The target is N-(5'-phosphoribosyl)anthranilate isomerase from Fulvivirga, an enzyme of tryptophan biosynthesis. The site consists mostly of loops, with some helix and strand residues, and a 65-residue minibinder meets it chiefly through its first and third helices.

Target sequence: MPKLNNIRLKICGLRDNISEVVDLQPDYAGFIFYDRSPRCMATRVAAEQVKAIPDTVAKVGVFVNQSLGEVCSTVKEFDLQYVQLHGVENVNYCKRLHAEEVKIIKVFSGNEDLNEQLLDQYAPFIDFYLFDTRTDKPGGTGEKFNWEKLRHFDLQKPVFLSGGIDLDNIGEIESLDFGLHAIDVNSRFEVEPGLKNIDLLKKLKNKMKSVLQKEKH

Starting binder sequence: NLSEEEDDERDDLLFELAKAYVKAYDIGLGSEAMRKVRARIAKAFKEGLITPFQIREIIRVGADR

Backbone model:
């Protein structure tokens, strides 16, 4: 298992103030290439701006149901190290992408049919699971996916945890007993889609030091 | 055991259904396009070509903004 005090920060949906976010030194910076997203960066951000990001920040491209060729072309254009697959990409798609020189994050929603057998089928061909635990459907209960459900899984890959993470609930993450690699934040830390709230992100980083209890006091 | 071509065809079907659902969603939930894509999904499920999890993921992606 990874050490609990090594939990990393991913900030996703960067577009309008990339350099200000990068100056906060996240472990991962996420860029959305899905044109239906209000945070899509396509046509608004030059690849040179993303390529100029220091190597200390890993660059993640977020894709939804796009061809392997489109994904690989974008990876080269933007010098991305990670591909996040947020659509219905199946095991065979991941197997084909696995042959490329990128790390693969496969997203799973917290729907009721999620199970260990499904996760185990993906595991040989991906590097990380990402669990997106929001349930913000119109007309629904509005309840978040219960993060405690993941405790019952014997996870074969390290985890990004996403979905409704904010300053109020981040303390609950320390109690999770599974291979948590990173938290992934987006909309709760924005002024508007694609424009990050730097002051809130600074508060998040400070709280992560406190909550995650590093070895040094 | 499915052949490599049969696995590719199932993977292509899943992507086709997901893309068709997104397009139908844009037209409208009560549209003829939505009725047609729901019928295609139901048929694929009855034929064992897609799973309940995959159906829910198609719907999630189609409604996600």
């Amino acid at each position: 298992m990874p050490k609990l005090n090594n939990i990393r920060l991913k900030i996703c949906g960067l577009r309008d103030n990339i350099s200000e976010v990068v100056d906060l030194q996240p472990d991962y910076a996420g860029f959305i290439f899905y044109d239906r997203s209000p945070r899509c960066m396509a046509t608004r951000v030059a690849a040179e701006q993303v390529k100029a990001i220091p190597d200390t920040v890993a660059k993640v491209g977020v894709f939804v149901n796009q061809s392997l060729g489109e994904v690989c072309s974008t990876v080269k254009e933007f010098d991305l190290q990670y591909v996040q697959l947020h659509g219905v990409e199946n095991v065979n798609y991941c197997k084909r992408l696995h042959a490329e020189e990128v790390k693969i994050i496969k997203v799973f929603s917290g729907n009721e049919d999620l199970n260990e057998q499904l996760l185990d089928q993906y595991a040989p061909f991906i590097d990380f699971y990402l669990f997106d635990t929001r349930t913000d459907k119109p007309g629904g209960t509005g309840e978040k996916f219960n993060w405690e459900k993941l405790r019952h899984f014997d996870l074969q890959k390290p985890v990004f945890l996403s979905g409704g993470i904010d300053l109020d609930n981040i303390g609950e993450i320390e109690s999770l007993d599974f291979g948590l690699h990173a938290i992934d934040v987006n909309s709760r830390f924005e002024v508007e889609p694609g424009l990050k709230n730097i002051d809130l992100l600074k508060k998040l980083k400070n709280k992560m030091k406190s909550v995650l209890q590093k070895e040094k006091h | 055991n499915l052949s490599e071509e049969e696995d590719d065809e199932r993977d292509d079907l899943l992507f086709e259904l997901a893309k068709a659902y997104v397009k139908a969603y844009d037209i409208g939930l009560g549209s003829e396009a939505m009725r047609k894509v729901r019928a295609r999904i139901a048929k694929a499920f009855k034929e064992g070509l897609i799973t309940p999890f995959q159906i829910r993921e198609i719907i999630r992606v189609g409604a996600d903004r």

All structures and binding changes here are computational predictions, not measurements. Each mutant is made from, and compared with, the running best, which is initially the starting design.

## Mutant 1: E57M

Problem: Is E57M predicted to enhance binding to the target?

Solution: No, it reduces predicted binding. Glu57, on binder helix 3, hydrogen-bonds to the target's Ser109 and Asn111. Methionine is a poor partner for these polar groups, which may explain why the mutant cannot be placed reliably on the target.

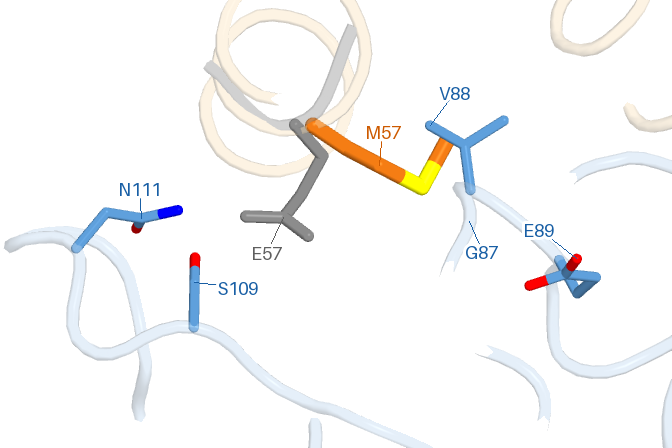
E57M overlaid on the earlier pose near target Ser109 and Asn111, with the old side chain gray, the new one orange and target residues blue. Dashes in these pictures mark polar contacts in a single prediction; a bond that most other predictions lack is treated as absent in the text.

## Mutant 2: D26A

Problem: My colleague expects D26A to bind more poorly than the running best. Is that true?

Solution: Yes, the prediction agrees with your colleague. Asp26, on binder helix 1, forms a salt bridge with the target's Arg36. Alanine has no charge to offer, and the binding arrangement becomes uncertain, possibly for that reason.

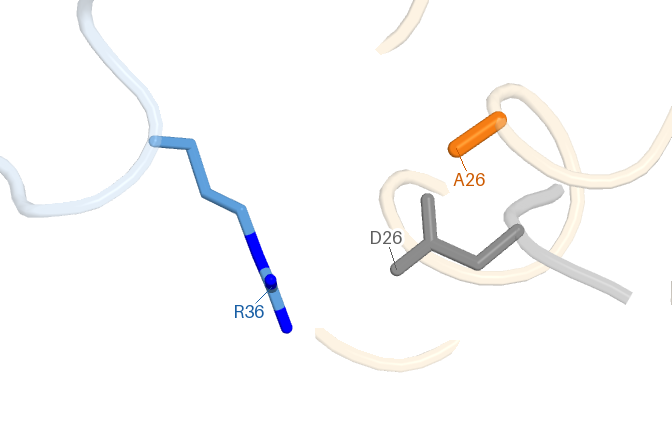
D26A beside target Arg36.

## Mutant 3: R60P

Problem: Does R60P improve predicted binding, or is it a liability?

Solution: It is a predicted liability. Arg60, on binder helix 3, hydrogen-bonds to the backbone of target His86 and rests against Ser109. No dependable complex emerges with proline, which cannot donate that bond and probably distorts the helix.

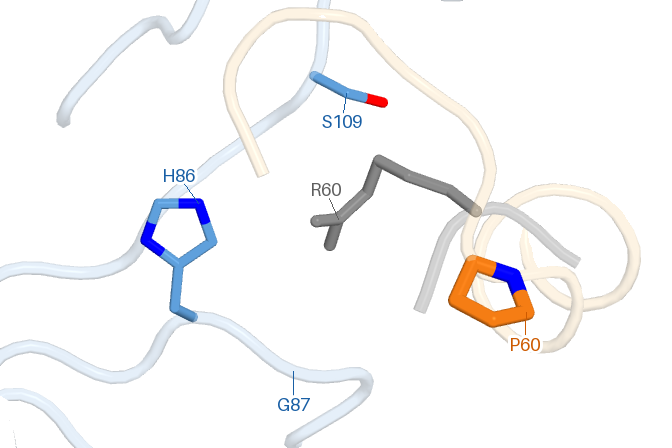
R60P overlaid on the earlier pose, with target His86, Gly87 and Ser109.

## Mutant 4: L14G

Problem: Does L14G enhance modelled binding?

Solution: No, modelled binding falls. Leu14, on binder helix 1, lies against the target's Val88. Glycine removes the nonpolar side chain and tends to loosen helices, and either effect could account for the mutant's uncertain placement.

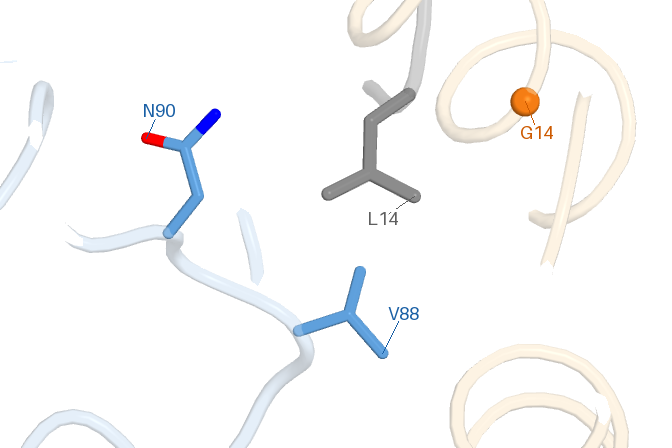
L14G near target Val88 and Asn90.

## Mutant 5: F15Y

Problem: A colleague thinks F15Y weakens predicted binding. What is your opinion?

Solution: Your colleague is right about the prediction. Phe15, on binder helix 1, nestles among the target's Asn65, Val88, Glu89 and Tyr93. Tyrosine adds only a hydroxyl, yet yields no trustworthy arrangement. The hydroxyl may lack room or a hydrogen-bond partner.

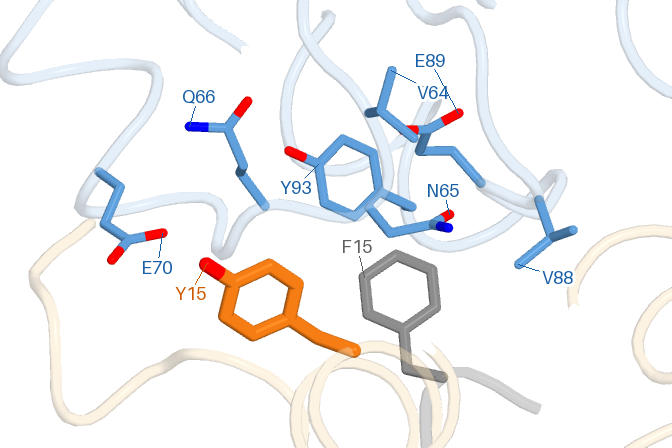
F15Y among target residues including Asn65, Val88, Glu89 and Tyr93.

## Mutant 6: F53N

Problem: Is F53N expected to improve binding, or to be a liability?

Solution: It is expected to be a liability. Phe53, on binder helix 3, contacts the target's Phe108, Asn111, Asp113, Leu114 and Leu118. Small, polar asparagine probably cannot cover this largely hydrophobic patch, and the mutant has no well-defined position on the target.

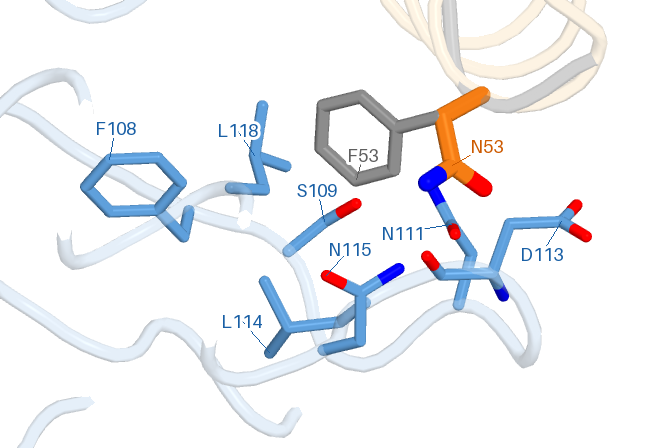
F53N superimposed on the earlier pose, near target Phe108, Leu114 and Leu118.

## Mutant 7: L14V

Problem: Does L14V enhance computed binding?

Solution: No, it reduces computed binding. Where binder Leu14 reaches target Val88, valine leaves the docking in doubt. Hydrophobicity alone seems insufficient: valine is shorter than leucine and, like glycine, less suited to a helix.

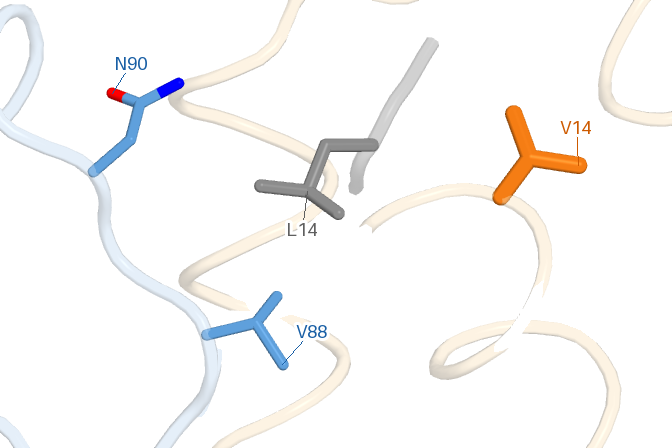
L14V laid onto the earlier pose, beside target Val88 and Asn90.

## Mutant 8: E57D

Problem: Is it true, as my colleague predicts, that E57D binds more poorly?

Solution: Yes, it is predicted to bind more poorly. Aspartate keeps the charge of binder Glu57 but gives no reliable complex. Being one carbon shorter, it may not reach target Ser109 and Asn111. Together with E57M, this suggests that both length and polarity matter.

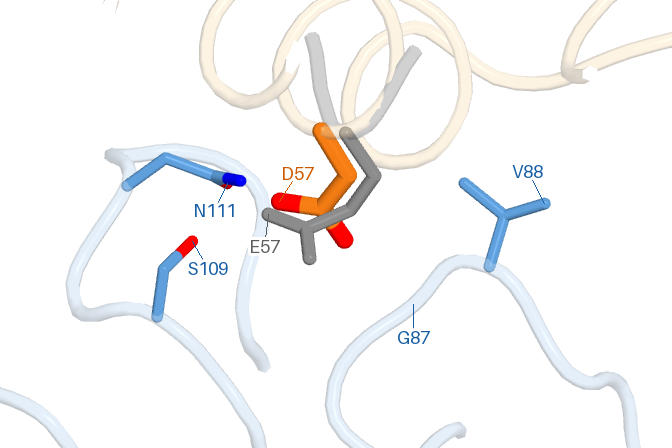
E57D overlaid on the earlier pose, near target Ser109 and Asn111.

## Mutant 9: R60E

Problem: Does R60E help modelled binding, or is it a liability?

Solution: It is a liability in the model. Unlike binder Arg60, glutamate cannot donate a hydrogen bond to the backbone of target His86. That loss, or the reversed charge, may be why the mutant's placement is unresolved.

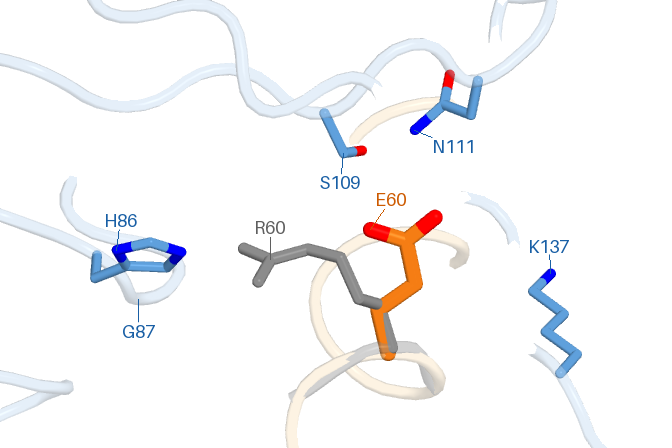
R60E superimposed on the earlier pose, near target His86, Ser109 and Lys137.

## Mutant 10: F53E

Problem: Is F53E expected to enhance binding?

Solution: No, weaker binding is expected. The edit puts a charge where binder Phe53 meets target Phe108, Leu114 and Leu118, close to acidic Asp113. As with asparagine, no convincing complex results, suggesting that this patch needs a large nonpolar partner.

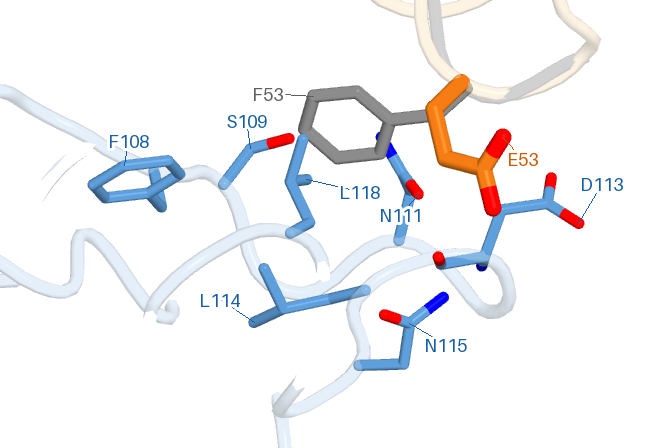
F53E laid onto the earlier pose, near target Phe108, Asp113, Leu114 and Leu118.

## Mutant 11: V22Y

Problem: My colleague expects V22Y to bind more poorly than the running best. Do you agree?

Solution: No, predicted binding is comparable. Both valine and tyrosine at this position on binder helix 1 lean on target Arg36, but the mutant loses the salt bridge from binder Asp26 to that arginine. Any benefit of the ring may be offset by this loss. The starting design remains the running best.

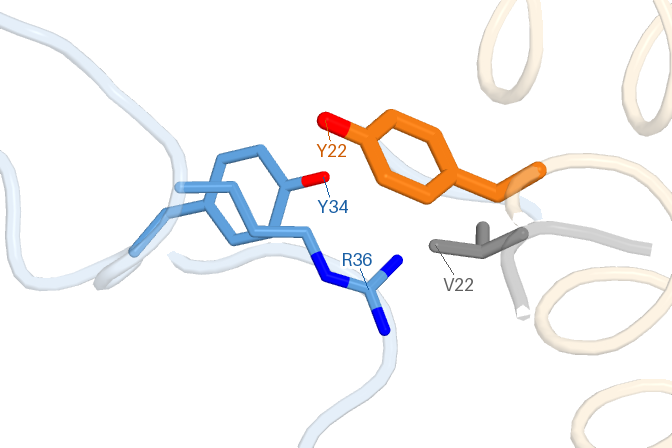
V22Y with target Tyr34 and Arg36.

## Mutant 12: D7L

Problem: Does D7L improve predicted binding, or is it a liability?

Solution: It greatly improves predicted binding and is carried forward. Asp7, on binder helix 1, has no consistent contact with the target, whereas leucine settles against target Asn92. The added packing, perhaps helped by leucine's preference for helices, apparently outweighs the loss of contacts from binder Phe53, Arg56 and Glu57 to target Asn111.

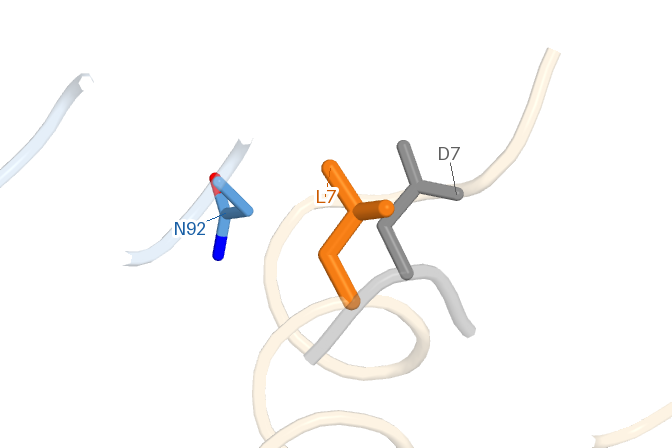
D7L beside target Asn92.

## Mutant 13: L7V

Problem: Does L7V enhance computed binding?

Solution: No, computed binding drops, so the binder keeps Leu7. Valine still touches target Asn92, and binder Glu57 regains its hydrogen bond to target Asn111. However, binder Leu14 loses contact with target Asn90, and binder Lys19 loses its packing and backbone hydrogen bond with target Asn65. The shorter side chain may shift how helix 1 sits.

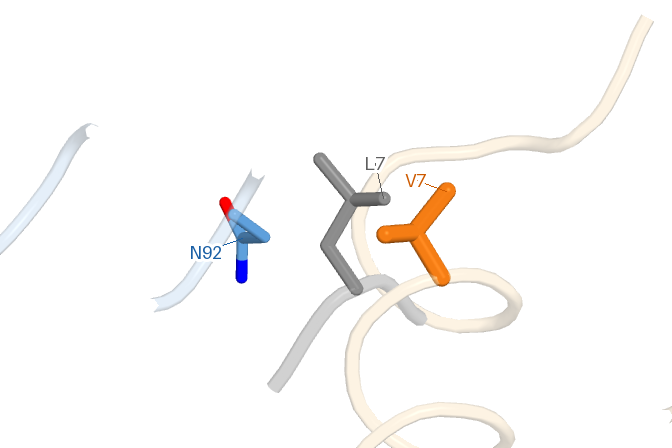
L7V beside target Asn92.

## Mutant 14: D64L

Problem: Is my colleague right to expect poorer binding from D64L?

Solution: No, it is predicted to bind far more strongly, and the edit joins D7L in the running best. Asp64, in the binder's terminal loop, sits near the like-charged target Asp136. Leucine instead packs against target Tyr34, Val64 and His86, so the gain plausibly combines relief of repulsion with hydrophobic burial. Elsewhere, binder Arg56 and Val61 gain contacts with target Asn111 and Val88 respectively, although binder Arg60 comes near the positive target Lys106.

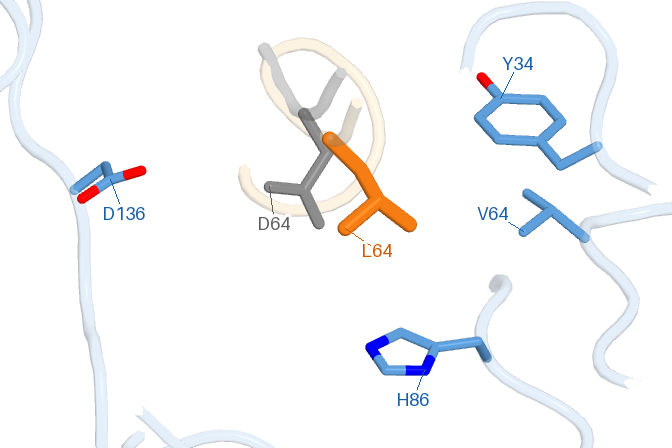
D64L with target Tyr34, Val64, His86 and Asp136.

## Mutant 15: R60Y

Problem: Does R60Y improve modelled binding, or is it a liability?

Solution: Neither; it is neutral in the model and is not kept. Binder Arg60 hydrogen-bonds to the backbone of target His86 and Gly87 and touches Ser109, but lies near Lys106. Uncharged tyrosine keeps the Ser109 contact and hydrogen-bonds to target His86 and Asp132. Meanwhile, binder Val61 parts from target Val88, and binder Leu64 from target Val64. Gains and losses seem to balance. Unlike proline and glutamate, tyrosine can donate a side-chain hydrogen bond, which may be why it is tolerated.

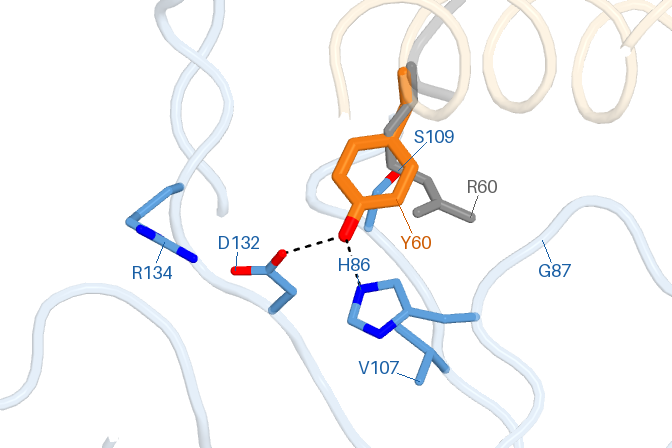
R60Y near target His86, Gly87, Ser109 and Asp132.

## Mutant 16: D11Q

Problem: Is D11Q predicted to enhance binding?

Solution: Yes, it enhances predicted binding and is added to the running best. Asp11, on binder helix 1, hydrogen-bonds to target Asn90 and Asn92. Glutamine bonds to the backbone of target Val88 and Asn90 and lies against Glu89, Asn90 and Tyr93. Its longer reach and its amide, both donor and acceptor, probably suit this loop.

Binder Glu4 also gains salt bridges with target Lys95 and Arg96, and binder Asp8 a hydrogen bond to target Asn92. In exchange, binder Leu14 and Val61 lose contact with target Val88, and Leu14 with target Asn90.

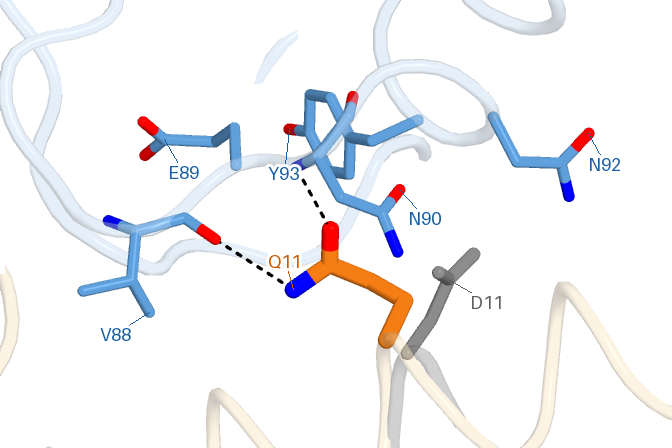
D11Q with target Val88, Glu89, Asn90, Asn92 and Tyr93.

## Mutant 17: A18N

Problem: My colleague thinks A18N lowers predicted binding. Is that so?

Solution: Yes, predicted binding is lower, and alanine stays. Ala18, on binder helix 1, touches target Val88. Asparagine keeps that contact and adds a hydrogen bond to target Asn65, so the contacts do not explain the result. Burying a larger polar group may cost more than the bond returns.

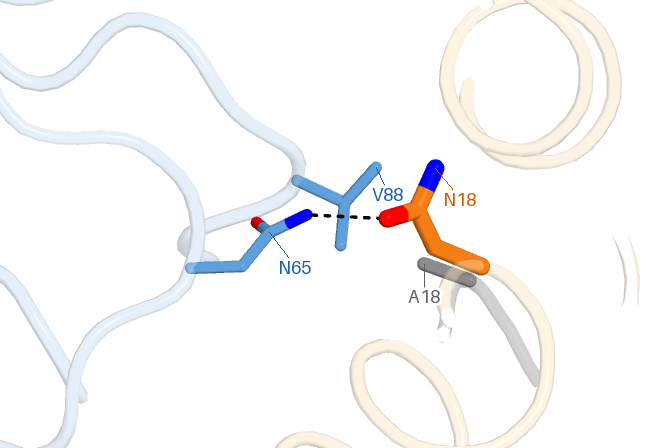
A18N with target Asn65 and Val88.

## Mutant 18: R56H

Problem: Does R56H improve computed binding, or is it a liability?

Solution: Neither; computed binding is about the same, and arginine stays. Arg56, on binder helix 3, lies along target Asn111, Glu112 and Asp113, forming salt bridges with both acids. Histidine gives up the bridges but still touches Asn111 and hydrogen-bonds to Asp113, which suggests that a full positive charge is not essential here.

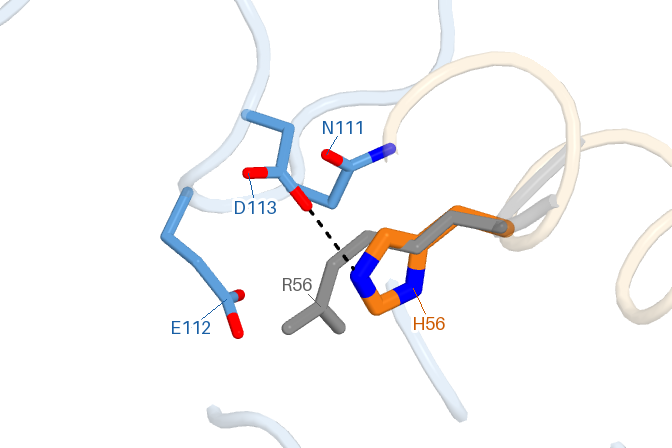
R56H with target Asn111, Glu112 and Asp113.

## What the target wants

The best design overall is D7L/D11Q/D64L, predicted to bind far better than the start.

Final binder sequence: NLSEEELDERQDLLFELAKAYVKAYDIGLGSEAMRKVRARIAKAFKEGLITPFQIREIIRVGALR

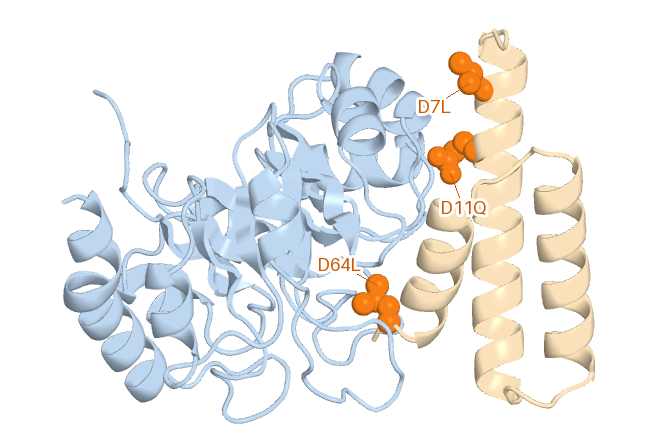
The final complex, with the target pale blue, the binder pale orange and the side chains changed by D7L/D11Q/D64L as orange spheres.

The predictions favor leucine at binder position 7, against target Asn92, and at binder position 64, against target Tyr34, Val64 and His86. They also favor glutamine at binder position 11, reaching the backbone of the target's loop. Binder Phe15 and Phe53 appear to anchor the two helices, the first by target Val88 and Tyr93, the second on target Phe108, Leu114 and Leu118.

Around these, the predictions favor keeping the binder's Leu14, a small Ala18, an acidic Asp26 facing target Arg36, and a long, polar Glu57 reaching target Ser109. There is more freedom at binder positions 22 (valine or tyrosine), 56 (arginine or histidine) and 60 (arginine or tyrosine, both large hydrogen-bond donors).

On the binder, the predictions argue against polar replacements for Phe53, a hydroxyl on Phe15, asparagine at 18, proline or glutamate at 60, and an acid at 64. They also disfavor removing the charge at 26 or 57, and shorter substitutes at 7, 14 and 57, even chemically similar ones.